# Fitting an antibody Fv to the strands and amino terminus of a putative redox protein

A surface of strands and loops poses two chemical problems at once. Its polar groups need new hydrogen-bond partners when they lose water, while its nonpolar side chains need close-fitting cover that accommodates neighboring charges. Here that surface belongs to a putative redox protein from Alphaproteobacteria, annotated as a regulator of disulfide bond formation.

Target sequence: MTTADRELDVRGLQCPLPVLRARKILLSMRAGEVLCVLADDPMAAIDLPHFCHENGHLHLGLTHLDGAQLHRIRRGPDRT

Starting Fv: VH: QITLKESGPTLVKPTQTLTLTCTVSGFSETIKLDHWIRQPPGKALEWLGVILNDGKKVYNAAFMSRLTITKDNSKNQVVLTMNNMDPVDTATYYCARLELAVGTLAYWGQGTLVTVSS VL: DIQMTQSPSSLSASVGDRVTITCKASQDISFYLAWYQQKPGKAPKLLIYDADTRFTGVPDRFSGSGYGTDFTFTISSLQPEDIATYFCQQEDRLPSTFGQGTKLEIK

Predicted complex (target, then binder):
């Protein structure tokens, strides 16, 4: 499957809101599903990969859009 | 199923303005990144610009003095306007959509050859 | 702007051969590199993204590798239908930039 399962546009929001919004949506998703997040806070480019690492999600990459970033995140397994 | 189709004139005289329309259909995404790319005969592809669903756009600096990209959400259309055409602008013009989960251009129109000649 | 230098510019090989094409980026682009196939008069077709991941429906004889500045595209066993021009694209920074292409012919 190569299409996004969920989309989130958090442009205009600043740390910590992009991560908190992404976390909320990821909790509602199944493992292996892909969330795409569009953000324009420069800190999100650091915070989202870090959040993914700390929470067992896979940060697949990002696309730079001149002051914005489109992140690709694969939902990790549920943690026991 | 996403499909894209370019439409517009195939012959333009030097100094005239080119207008091309890309009609996009069969999509379910709300974040949309639609690109214009051209390919001069026998040469590498050149990226022209991108427009997002809300009208944010980014242009290639080499073309930005002559280039405008707009969109009409009610018609699912993305419009390229390029002023002051010159014979060196002869190329096949493509519209393409970035697949969000892939992060690059997965969906392309068939392309339209635009010849700039007196 | 990031320049993509592709080699070779043309290549002739026999059915069944292993074919290798390279792209070099003028700056570090991490893994943000795609490979396309383009047949005459047709739009490019995405084969590989993120340097090494096959797009949906792409046969597994097509593969990619690399990180940073040096990238390789491989066809493990050339088929007659693989006659096309192949090129790379970097997606790390805008403007996105493309290699000049490798025209592949079968002997």

Numbering runs sequentially along each chain. Binder residues carry the label VH or VL, and unlabeled residues belong to the target. Every structure and effect described is a computed prediction, without experimental confirmation. Each variant is made from, and compared with, the best design so far, called the incumbent.

## VL p.Tyr32Glu and VL p.Phe55Glu

VL Tyr32 lies against Gly61 and Leu62 and hydrogen-bonds to the Leu62 backbone, while VL Phe55 touches Thr2. Swapping both for glutamate is predicted to make the Fv a much looser binder. The complex cannot be modelled reliably. Trading aromatic surface for charge may be costly, but neither swap can be blamed alone.

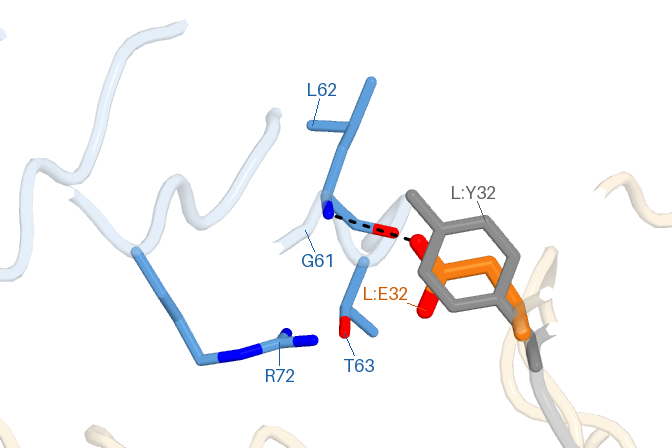
VL p.Tyr32Glu beside Gly61, Leu62, Thr63 and Arg72, with the old side chain gray, the new one orange and target residues blue. These views use one predicted model apiece and draw its polar contacts as dashes; the text goes by what most predictions agree on, which may be fewer bonds.

## VH p.Glu99His

VH Glu99, in CDR-H3, rests against Thr2 and Thr3. The predicted effect of histidine here is strongly favorable, and this variant becomes the incumbent.

The histidine touches Thr3 and hydrogen-bonds to its backbone, while VH Gly26 and VH Ser28 gain backbone bonds with Met1. A few packing contacts lapse elsewhere. Unlike a carboxylate, imidazole can donate a hydrogen bond, which may help secure the target's amino terminus.

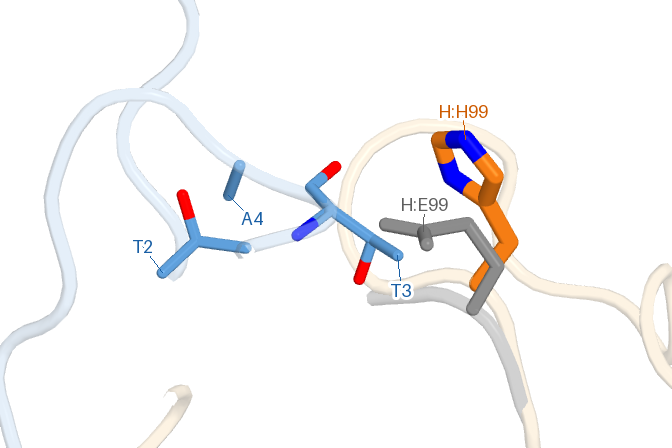
VH p.Glu99His beside Thr2, Thr3 and Ala4.

## VL p.Tyr32Leu

In the incumbent, VL Tyr32 of CDR-L1 covers Gly61 and bonds to the Leu62 backbone. With leucine in its place, modelled binding drops. Leucine only grazes Leu60, Gly61, Leu62 and Arg72. It has neither a hydroxyl nor a flat ring, so it probably fits poorly over the strand where glycine leaves the backbone exposed.

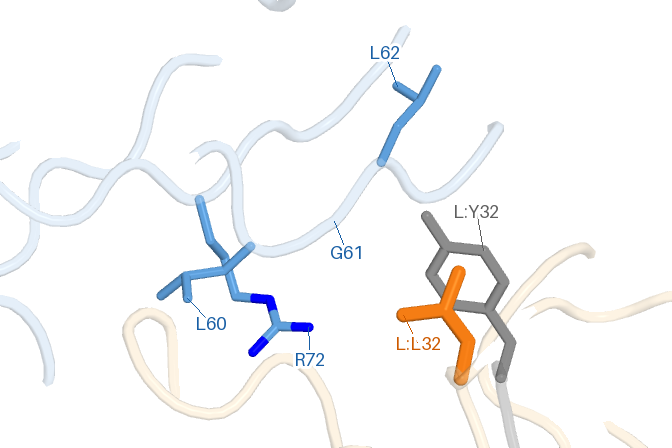
VL p.Tyr32Leu beside Leu60, Gly61, Leu62 and Arg72.

## VH p.Phe27Met and VL p.Tyr32Phe

This variant replaces VH Phe27, which touches Thr3, with methionine and removes the hydroxyl from VL Tyr32, the partner of the Leu62 backbone. Relative to the incumbent, it is expected to bind far worse.

Methionine makes only faint contact with Met1 and Thr3. The new phenylalanine still covers Gly61 but loses the hydrogen bond. A need for that bond would fit every replacement of VL Tyr32, although the VH swap may share the cost.

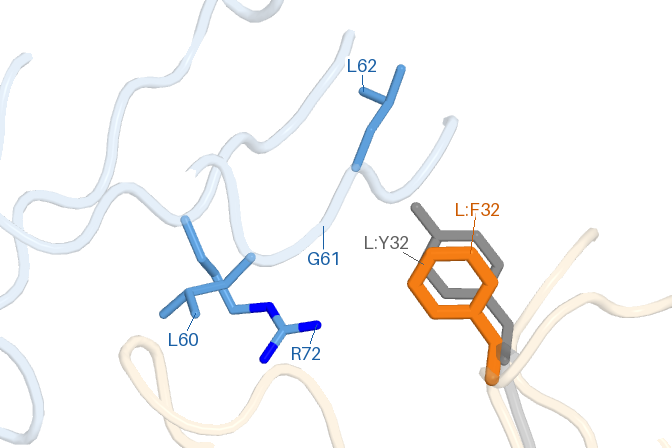
VL p.Tyr32Phe beside Leu60, Gly61, Leu62 and Arg72.

## VH p.Leu33Gly and VH p.Tyr107Pro

VH Leu33 meets Leu65 and Leu70, and VH Tyr107 touches Thr3. Substituting glycine and proline, respectively, is predicted to make a much looser binder. No dependable binding geometry emerges. Glycine removes nonpolar surface and proline constrains the backbone, so either could be responsible.

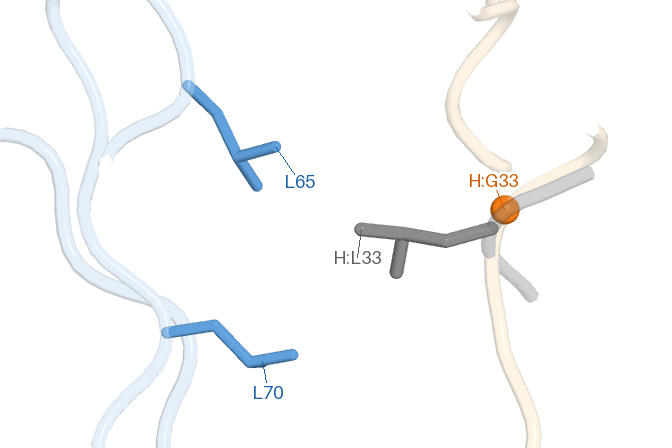
VH p.Leu33Gly, laid onto the incumbent's pose, near Leu65 and Leu70.

## VH p.Glu29Leu

VH Glu29, in CDR-H1, touches Thr2 and bonds to both the side chain and backbone of Thr3, but lies near the like charge of Glu7. The computed effect of leucine is strongly detrimental. The Fv's placement becomes uncertain. Losing the polar bonds plausibly outweighs any relief from repulsion.

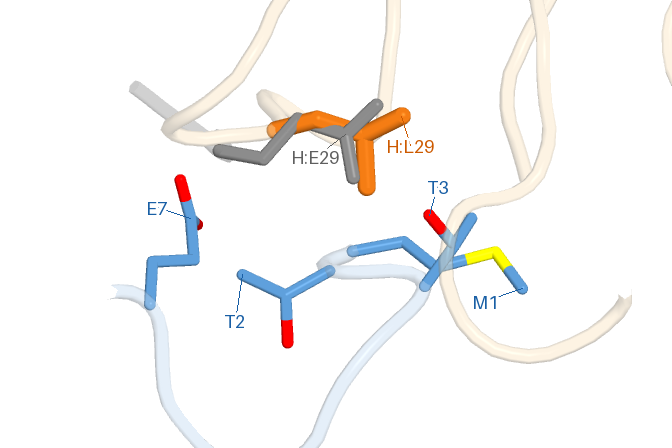
VH p.Glu29Leu, laid onto the incumbent's pose, near Met1, Thr2, Thr3 and Glu7.

## VH p.Ile31Thr and VL p.Asp50Glu

VH Ile31 contacts Glu7 and Leu38, and VL Asp50 forms a salt bridge with Arg72. With threonine and glutamate in their places, predicted binding falls sharply. The new contacts cannot be assigned reliably. Threonine may weaken nonpolar packing, or the longer acid may misalign the salt bridge.

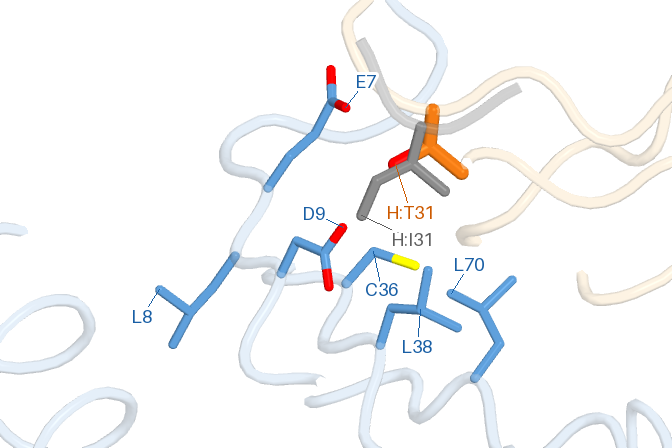
VH p.Ile31Thr, laid onto the incumbent's pose, near Glu7, Asp9, Leu38 and Leu70.

## VH p.Thr30Asn and VH p.Leu33Tyr

Asparagine replaces VH Thr30, which bonds to Glu7 through both backbone and side chain, and tyrosine replaces VH Leu33 against Leu65 and Leu70. This variant is expected to bind far worse than the incumbent. It yields no trustworthy complex, so disturbed bonding to Glu7 and crowding by the ring both remain conjectures.

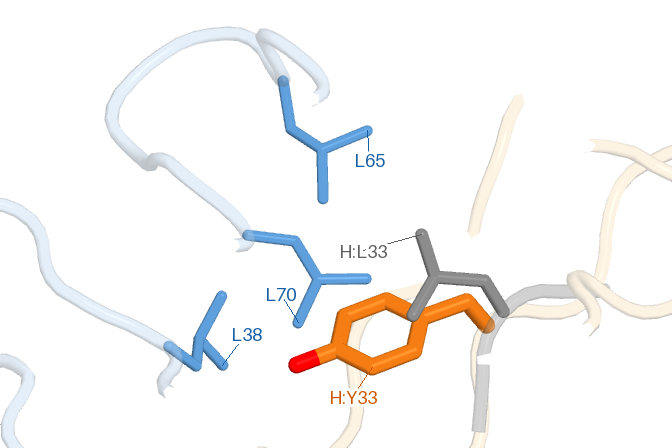
VH p.Leu33Tyr beside Leu38, Leu65 and Leu70.

## VH p.His99Tyr

VH His99 touches Thr3 and bonds to its backbone. Swapping it for tyrosine is predicted to make the Fv a much looser binder. No well-defined arrangement emerges. Tyrosine can also donate a hydrogen bond, but from farther out, so histidine's advantage may depend on size and reach as well as donor chemistry.

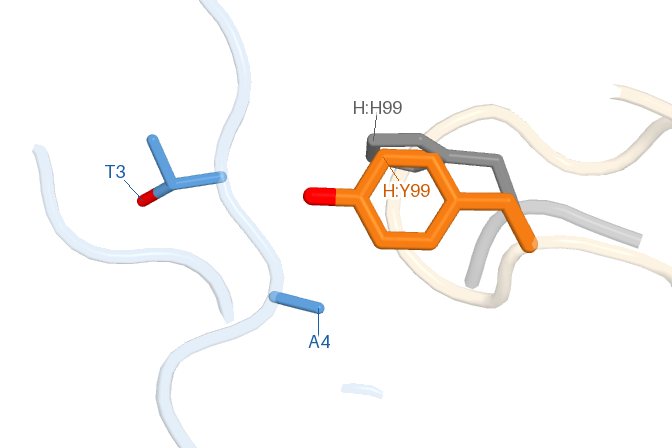
VH p.His99Tyr beside Thr3 and Ala4.

## VH p.Gly103His and VL p.Tyr49Phe

VH Gly103 only brushes Thr63 and Arg72, and the framework residue VL Tyr49 scarcely reaches Arg72. The predicted effect of introducing histidine and phenylalanine, respectively, is strongly detrimental. The resulting geometry is uncertain, and the sparse original contacts do not explain the loss. CDR-H3 may need glycine's small size or flexibility.

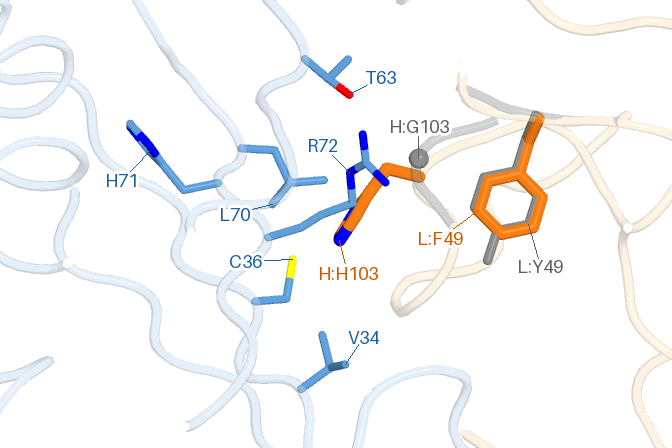
VH p.Gly103His and VL p.Tyr49Phe, laid onto the incumbent's pose, near Thr63, Leu70 and Arg72.

## VH p.Glu29Asp and VL p.Phe31Lys

One swap shortens VH Glu29, which contacts Thr2 and Thr3. The other puts lysine in place of VL Phe31, which lies against Gly61. Modelled binding rises, and both swaps are carried forward.

Aspartate keeps the bonds to Thr3 and remains near Glu7, while lysine gains a hydrogen bond to the Leu60 backbone. That bond may help, as may a less flexible acid, but the contributions cannot be separated.

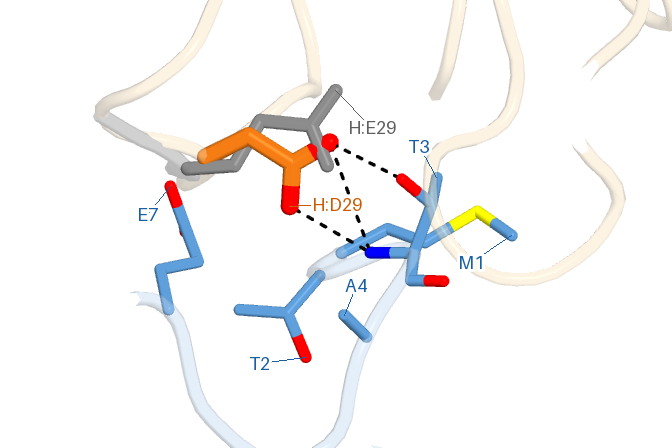
VH p.Glu29Asp beside Thr2, Thr3 and Glu7.

## VH p.Asp29Gln

VH Asp29 touches Thr2 and holds Thr3 by side chain and backbone. Relative to the incumbent, the glutamine variant is predicted to bind worse. It keeps only the bond to the Thr3 side chain. Together with the leucine result, this suggests that an acid's grip on Thr3 is worth the proximity to Glu7.

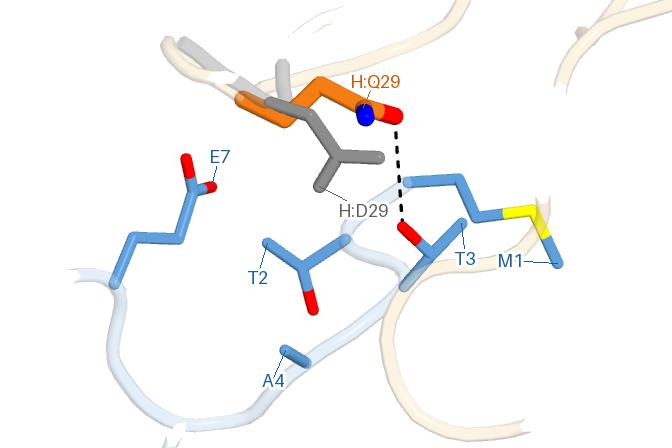
VH p.Asp29Gln beside Thr2, Thr3 and Glu7.

## VH p.Ile31Leu

VH Ile31 now nestles against Leu38 and Leu70, with its backbone bonded to Glu7. Leucine here is expected to make a looser binder. The backbone bond survives, but the side chain leaves Leu70 and meets Glu7, Asp9 and Leu38. Its different branching may turn nonpolar surface toward less suitable, acidic neighbors.

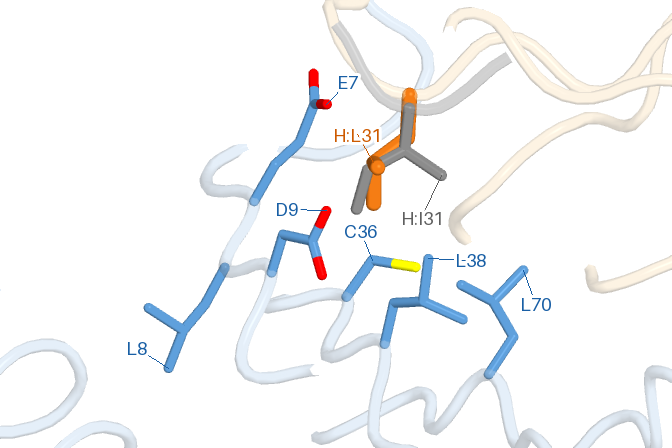
VH p.Ile31Leu beside Glu7, Asp9, Leu38 and Leu70.

## VL p.Glu91His and VL p.Ser96Phe

Neither VL Glu91 nor VL Ser96, both in CDR-L3, has a consistent target contact. The computed effect of swapping them for histidine and phenylalanine is favorable, and this variant becomes the incumbent.

VL Phe96 rests against Thr63, to which the backbones of VL His91 and VH Gly103 now bond. VL Asp92 gains a backbone bond with His64 and VL Arg93 touches that residue, although VH Lys56 loses its bond to Asp66. The pair may seat the loop more closely along the strand, with neither swap tested alone.

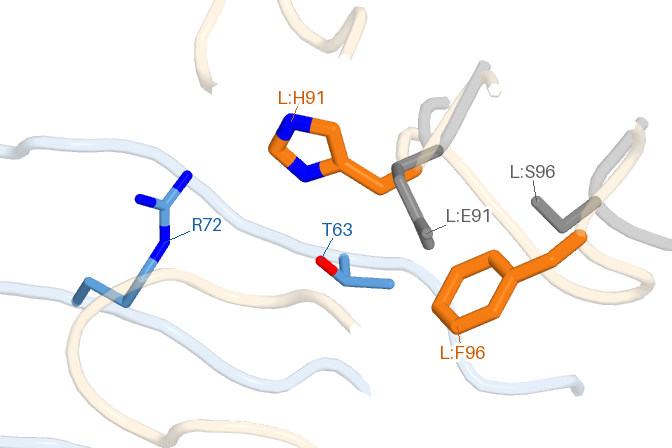
VL p.Glu91His and VL p.Ser96Phe beside Thr63 and Arg72.

## VH p.Leu100Phe

VH Leu100 fits among Thr3, Ala4, Glu7 and Cys36. With phenylalanine there, predicted binding drops steeply. The backbone bond to Thr3 persists, but the ring contacts Cys36 and Leu70. VH His99 loses its bond to Thr3 and VH Tyr107 leaves Met1, suggesting that the extra bulk unsettles the target's amino terminus.

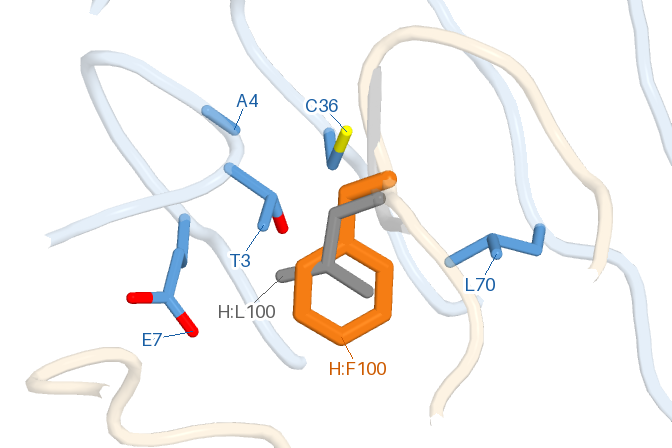
VH p.Leu100Phe beside Thr3, Ala4, Glu7, Cys36 and Leu70.

## The resulting Fv

The best design carries VH p.Glu29Asp, VH p.Glu99His, VL p.Phe31Lys, VL p.Glu91His and VL p.Ser96Phe. It is predicted to bind far better than the start, and its interface is modelled with confidence.

Final Fv: VH: QITLKESGPTLVKPTQTLTLTCTVSGFSDTIKLDHWIRQPPGKALEWLGVILNDGKKVYNAAFMSRLTITKDNSKNQVVLTMNNMDPVDTATYYCARLHLAVGTLAYWGQGTLVTVSS VL: DIQMTQSPSSLSASVGDRVTITCKASQDISKYLAWYQQKPGKAPKLLIYDADTRFTGVPDRFSGSGYGTDFTFTISSLQPEDIATYFCQQHDRLPFTFGQGTKLEIK

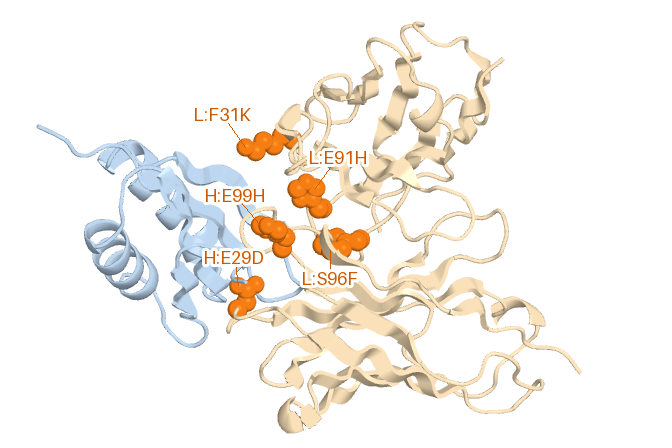
The whole final complex, with the target pale blue, the binder pale orange and side chains that differ from the start as orange spheres.

## What this target wants

At the target's amino terminus, the predictions favor well-placed polar partners for Thr3: histidine at VH 99 and an acid at VH 29. Across the nonpolar surface of Cys36, Leu38 and Leu65, they favor aliphatic side chains of particular shape, with leucine at VH 100, isoleucine at VH 31 and, judging from paired swaps only, leucine at VH 33.

From Leu60 to His64, the favored designs bond extensively to the target's backbone. Tyrosine suits VL 32, while lysine at VL 31, histidine at VL 91 and phenylalanine at VL 96 are supported only as members of pairs. The best design also retains the bonds from VH Thr30 to Glu7 and the salt bridges from VH Asp54 to Arg11 and VL Asp50 to Arg72, though none is tested alone.

The predictions disfavor larger rings at VH 99 and VH 100, neutral replacements at VH 29, and loss of the tyrosine at VL 32. Even exchanging isoleucine for leucine at VH 31 carries a predicted cost, so shape and reach need matching as well as chemical class.